User: The target is a nuclear transport factor 2 family protein from Gemmatimonadetes.

Target sequence: MRKFRVTLLLTAAILVAPAVADAQDDAEAGAVATVQALFDAMAARDGDAIRNLLTEGATFVATAETPDGVQVRESTGADFAASIGQPGPALLERMWDPHVMIEGPIAVVWTPYDFHVDGQFSHCGIDAVSLVHTSDGWKISSIAYTRETEDCEPSPLGPPPGD

Starting minibinder: MTKEEKIEKVKERLKRNIAIVEKNLKALKEAHPDKDLEELEKMVPAIPWDNVGFELDELEAIKKQ

Advisor: All structures and outcomes here come from computational prediction, not from laboratory measurement.

User: What does L28F/I62E do to the starting binder?

Advisor: It is predicted to be strongly deleterious. Binder L28 only grazes target Q86 and P87, and I62 grazes target P67. With a bulkier ring at 28 and a charge at 62, the binder can no longer be placed reliably. Such light contacts do not explain the loss, and the starting design remains the incumbent.

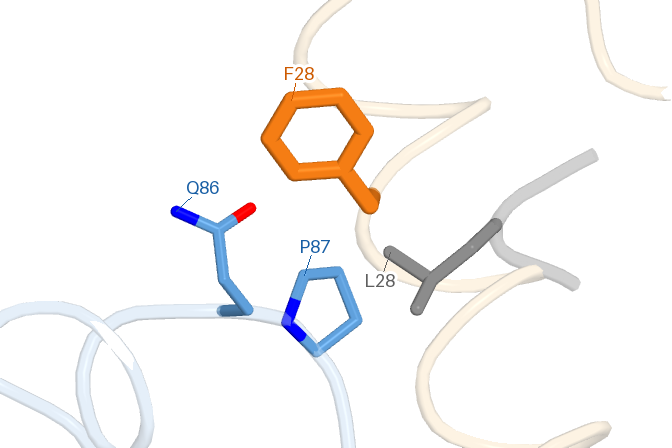
L28F near target Q86 and P87, overlaid on the earlier pose, with the old side chain gray, the new one orange and target residues blue. Each close-up shows one of several predicted models, with close polar atoms joined by dashes; the text follows the consensus of the predictions, so the two can differ.

User: What about F54K?

Advisor: The prediction is strongly deleterious here too. F54, in the binder's third helix, lies against target A62, A64, R73 and R147. An aromatic ring suits small alanines and the flat faces of arginines, whereas lysine probably packs poorly and brings an unwelcome positive charge. No dependable pose emerges.

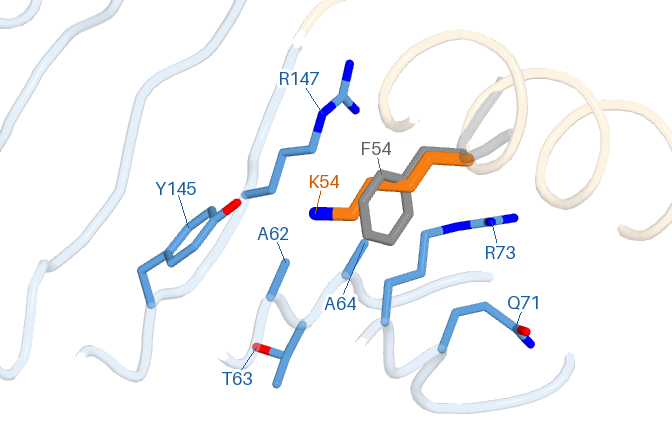
F54K overlaid on the earlier pose, among target A62, A64, R73 and R147.

User: And F54I, which keeps the position hydrophobic?

Advisor: That is also predicted to be strongly deleterious, and the binding mode becomes uncertain. Hydrophobicity alone seems insufficient: a short, branched isoleucine probably cannot cover the target surface that the ring spans.

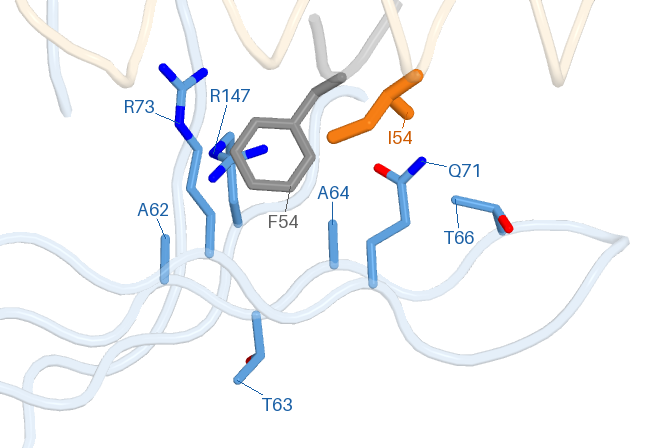
F54I with target A62, A64, R73 and R147.

User: How does M43L/K64L/Q65W fare?

Advisor: The combination is predicted to be deleterious. In the incumbent, M43 rests on target Q86, while at the binder's C-terminus K64 pairs with target D68 and Q65 touches target P67. The changes remove that charge pair and reshape both packing contacts, but without a trustworthy pose none can be singled out.

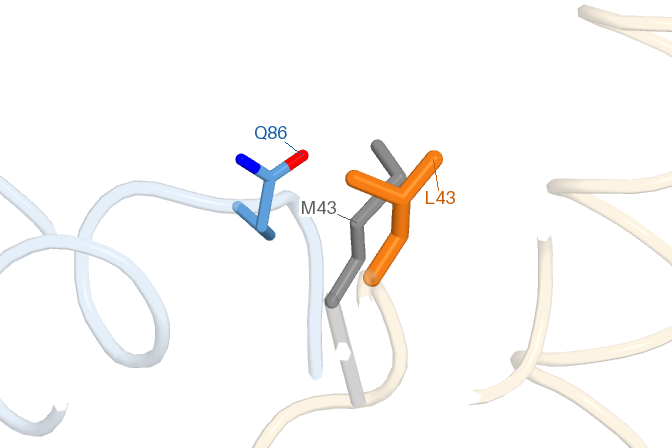
M43L beside target Q86.

User: What happens with N51I?

Advisor: It comes out as deleterious in the prediction. Binder N51, in the third helix, hydrogen-bonds to target S122 and R147. Isoleucine's side chain can make neither bond, which may be why the model cannot settle on a pose.

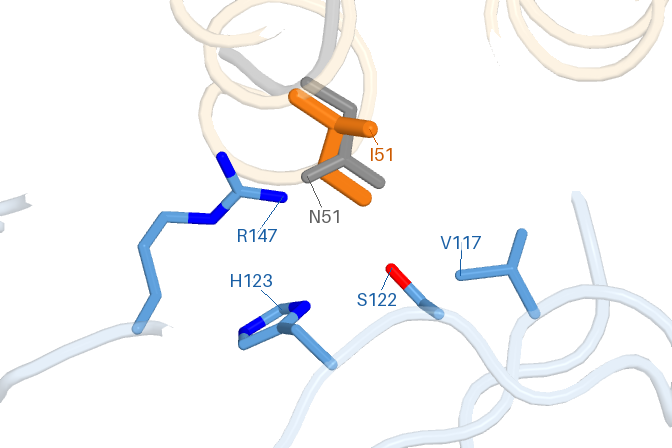
N51I near target V117, S122, H123 and R147.

User: What is the effect of R16A/E58D?

Advisor: A deleterious one is predicted. Binder R16 skims target Q120 and F121, and alanine makes no steady contact. E58 brushes target E65, T66 and P67, and aspartate keeps only the last two. Elsewhere, binder P45 leaves target P89 and binder E55 loses its salt bridge to target R147. Those indirect losses may matter more than the local ones.

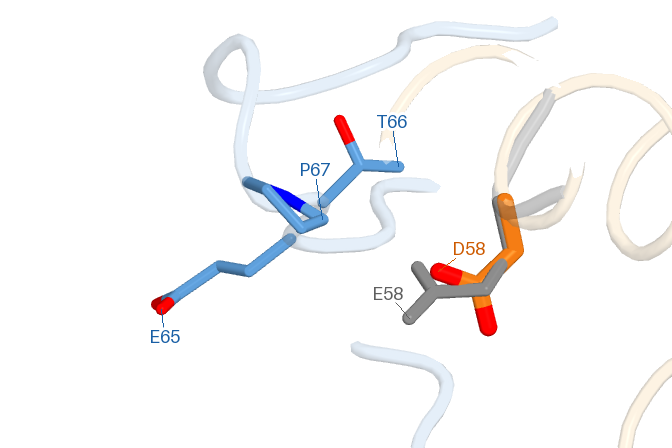
E58D beside target E65, T66 and P67.

User: And F54A/E55N/A61H?

Advisor: This design is predicted to be strongly deleterious, with no reliable placement. It removes the F54 ring, neutralizes the partner of target R147, and enlarges A61, which sits against target P67 and D68. Given the other changes at 54, losing the ring could be enough, though it is not isolated here.

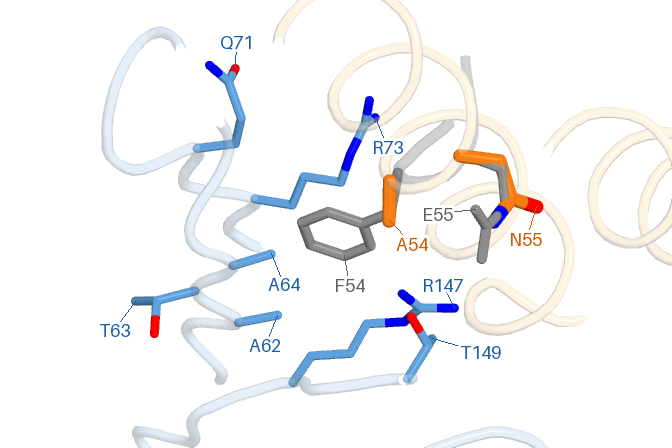
F54A/E55N overlaid on the earlier pose, near target A62, A64, R73 and R147.

User: What about R13Y/N51D/K64H?

Advisor: Again the predicted effect is strongly deleterious, and the pose is uncertain. R13, in the binder's first helix, hydrogen-bonds to target T149 and forms a salt bridge with target E150, which tyrosine cannot do. N51D removes a side-chain hydrogen-bond donor, and histidine is a poor substitute for lysine opposite target D68. Any of these could contribute.

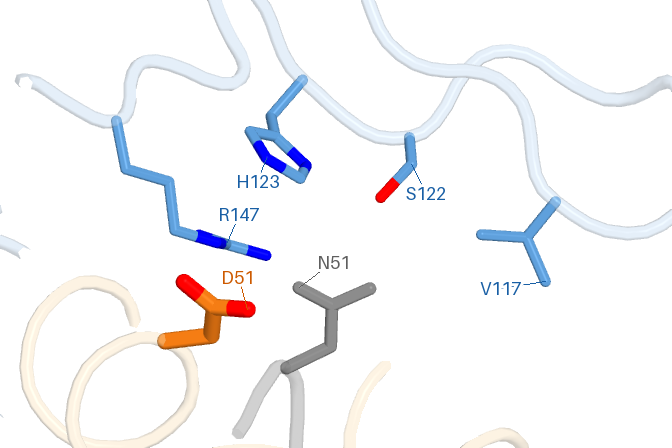
N51D overlaid on the earlier pose, with target S122, H123 and R147.

User: What does K64Q do alone?

Advisor: It is predicted to be neutral. The salt bridge to target D68 dwindles to a faint touch, so that pair seems dispensable. This suggests that its loss alone does not explain the earlier designs changed at 64. The starting design is still the incumbent.

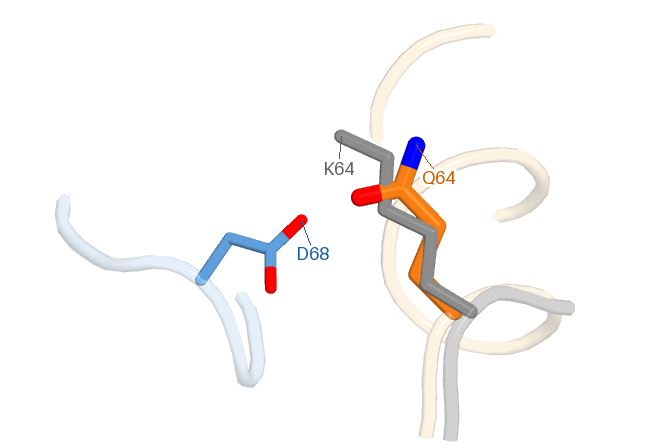
K64Q beside target D68.

User: How about N24Q/E55D?

Advisor: This pair is predicted to be strongly beneficial and becomes the incumbent. N24, in the binder's first helix, hardly reaches the target's P87–P89 loop. Glutamine, one carbon longer, hydrogen-bonds to target R45 and the backbone of P87, and packs against P89. D55 keeps the salt bridge to target R147.

Other contacts shift: binder I20 moves from target P89 to V117, binder P45 also leaves P89, and binder A46 loses a backbone hydrogen bond to target S83. The reach of Q24 is a plausible cause of the gain, but neither change is tested alone.

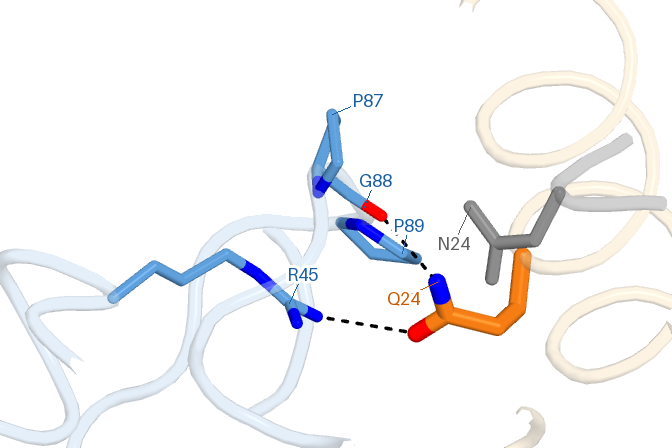
N24Q with target R45, P87, G88 and P89.

User: What does R16K do on that incumbent?

Advisor: The prediction is neutral. Neither arginine nor lysine holds a steady target contact here, and the charge is unchanged, so R16 stays.

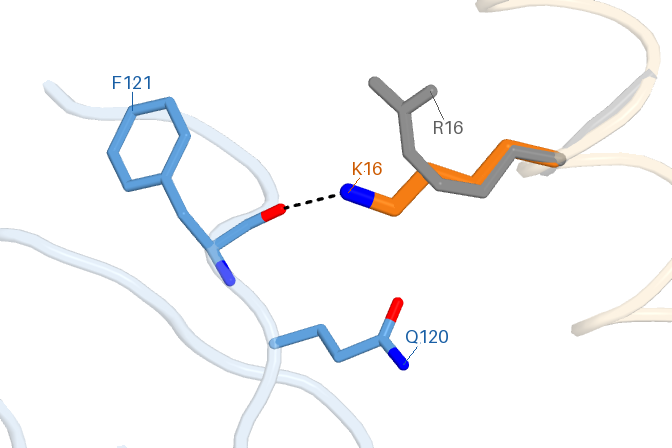
R16K near target Q120 and F121.

User: And F54I in this background?

Advisor: It is predicted to be deleterious, though this time a pose survives. Binder F54 contacts target A62, T63, A64, Q71, R73 and R147, while isoleucine retains only A64, R73 and R147. That supports the idea that the ring's breadth matters.

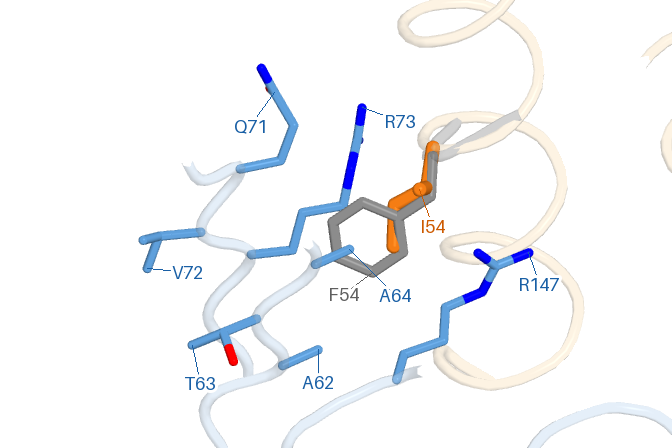
F54I among target A62, T63, A64, Q71, R73 and R147.

User: What about D50N?

Advisor: A beneficial effect is predicted, and N50 is carried forward. Both aspartate and asparagine at this third-helix position lie against target R73, so the direct contact does not explain the gain. Next door, binder N51 trades packing on target R147 for a backbone hydrogen bond to it, and binder K64 regains its salt bridge to target D68. Removing the charge may let the helix settle differently.

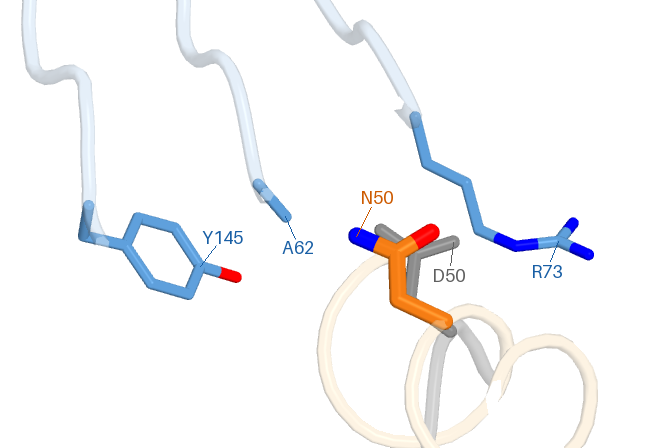
D50N with target A62, R73 and Y145.

User: How does K9L/D57L compare?

Advisor: It is predicted to be deleterious. The leucines preserve packing, binder 9 on target E150 and binder 57 on target Q71, but the salt bridges from K9 to E150 and from D57 to target R73 disappear. The two contacts gained with D50N go as well. Charge pairing probably matters at one or both sites.

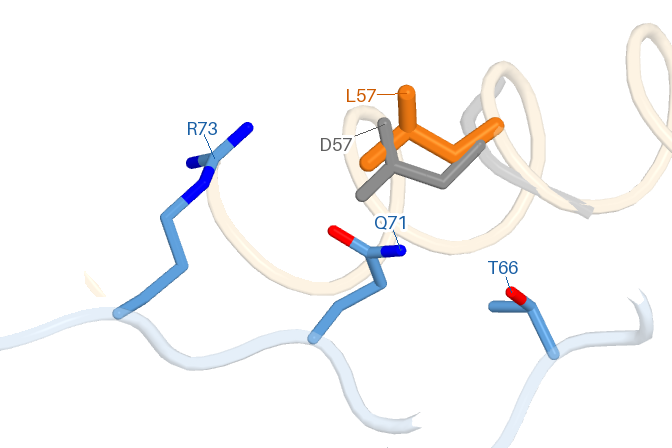
D57L near target T66, Q71 and R73.

User: What does R16K do now that N50 is present?

Advisor: Once more it is predicted to be neutral. Lysine hydrogen-bonds to the backbone of target F121, where arginine has no steady contact, but an extra bond need not improve a design. The incumbent keeps R16.

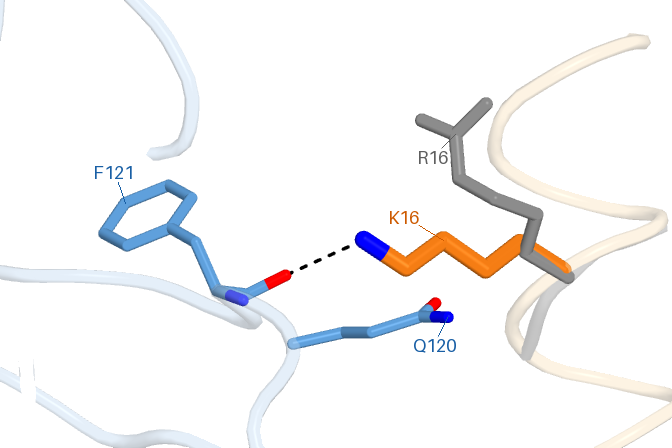
R16K beside target Q120 and F121.

User: And R13K/N17D/A27P?

Advisor: Together they are predicted to be deleterious. Binder K13 keeps the hydrogen bond to target T149, but loses arginine's packing there and its salt bridge to target E150. D17 turns a glancing contact with target R147 into a salt bridge, and P27 touches target G88 as well as P87. Binder N51 loses its backbone bond to R147. The shorter reach at 13, or strain from proline within the first helix, may outweigh the new contacts.

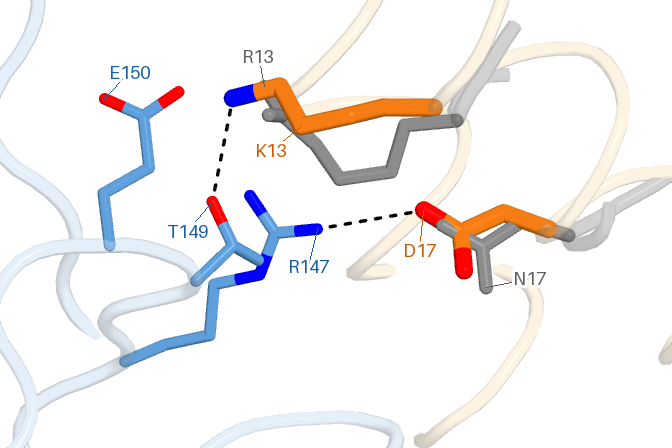
R13K/N17D with target R147, T149 and E150.

User: What happens with K9R/P48L/L56K?

Advisor: The set is predicted to be beneficial, making it the new incumbent. Binder R9 packs and pairs with target E150 just as lysine does. P48 has no steady contact by this stage, and leucine only brushes target L91 and V117. Neither residue at 56 holds a target contact. Binder N51 gains a hydrogen bond to target H123 while losing its backbone bond to R147, and binder A27 leaves target P87. Replacing proline might steady the third helix, but the contacts offer no clear explanation.

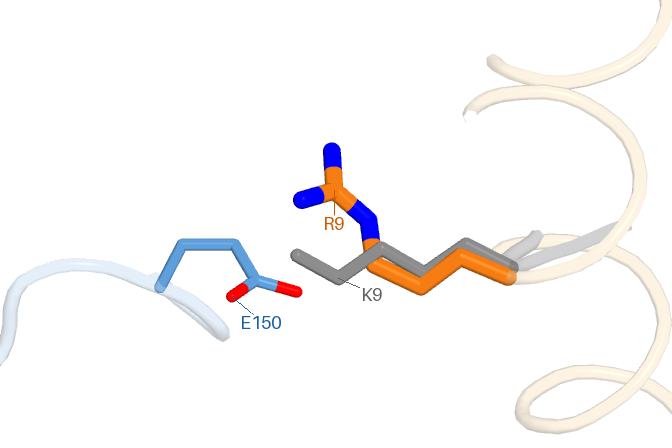
K9R beside target E150.

User: What if position 9 reverts, with R9K?

Advisor: The reversal is predicted to be neutral, so R9 stays. Both residues pack against target E150 and form the salt bridge. The preceding gain therefore probably comes from P48L, L56K or both.

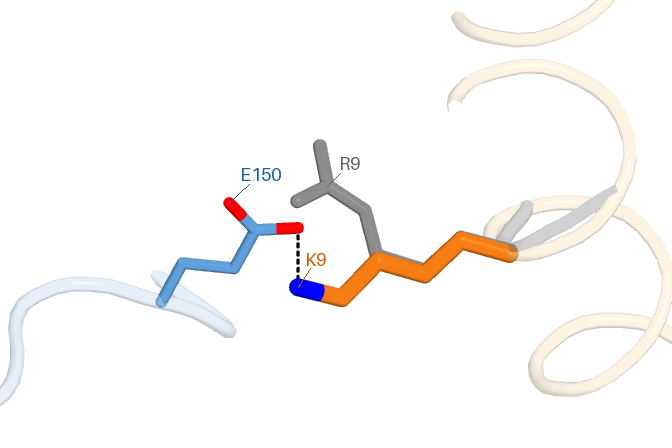
R9K beside target E150.

User: Which design is best overall?

Advisor: The incumbent, carrying K9R/N24Q/P48L/D50N/E55D/L56K. It is predicted to be much better than the start, with a confidently modelled interface.

Final sequence: MTKEEKIERVKERLKRNIAIVEKQLKALKEAHPDKDLEELEKMVPAILWNNVGFDKDELEAIKKQ

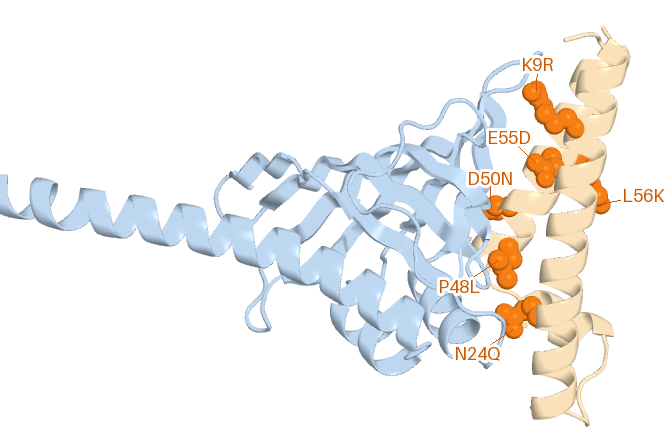
The final complex, with the target pale blue, the binder pale orange and the side chains that differ from the start as orange spheres.

User: What does this target want from a binder?

Advisor: The predictions favor a broad aromatic ring at binder position 54, spanning target A62 to A64, Q71, R73 and R147. Around it they favor asparagine at 51 for hydrogen bonds to target S122, H123 and R147, and asparagine over aspartate at 50. Acidic residues at 55 and 57 pair with the target's arginines, and binder I47 lies on target F80 and F115, although these roles are not tested in isolation.

On the first helix, the favored design has a positive residue at 9, lysine or arginine alike, and arginine at 13, both facing target E150. Glutamine at 24 reaches target R45 and the P87–P89 loop, a gain shared with E55D, while L48 and K56 are supported only together. Binder positions 16 and 64 tolerate lysine and glutamine, respectively.

The predictions argue against replacing F54 with an aliphatic or positive side chain, making 51 hydrophobic, or exchanging the charges at both 9 and 57 for leucine.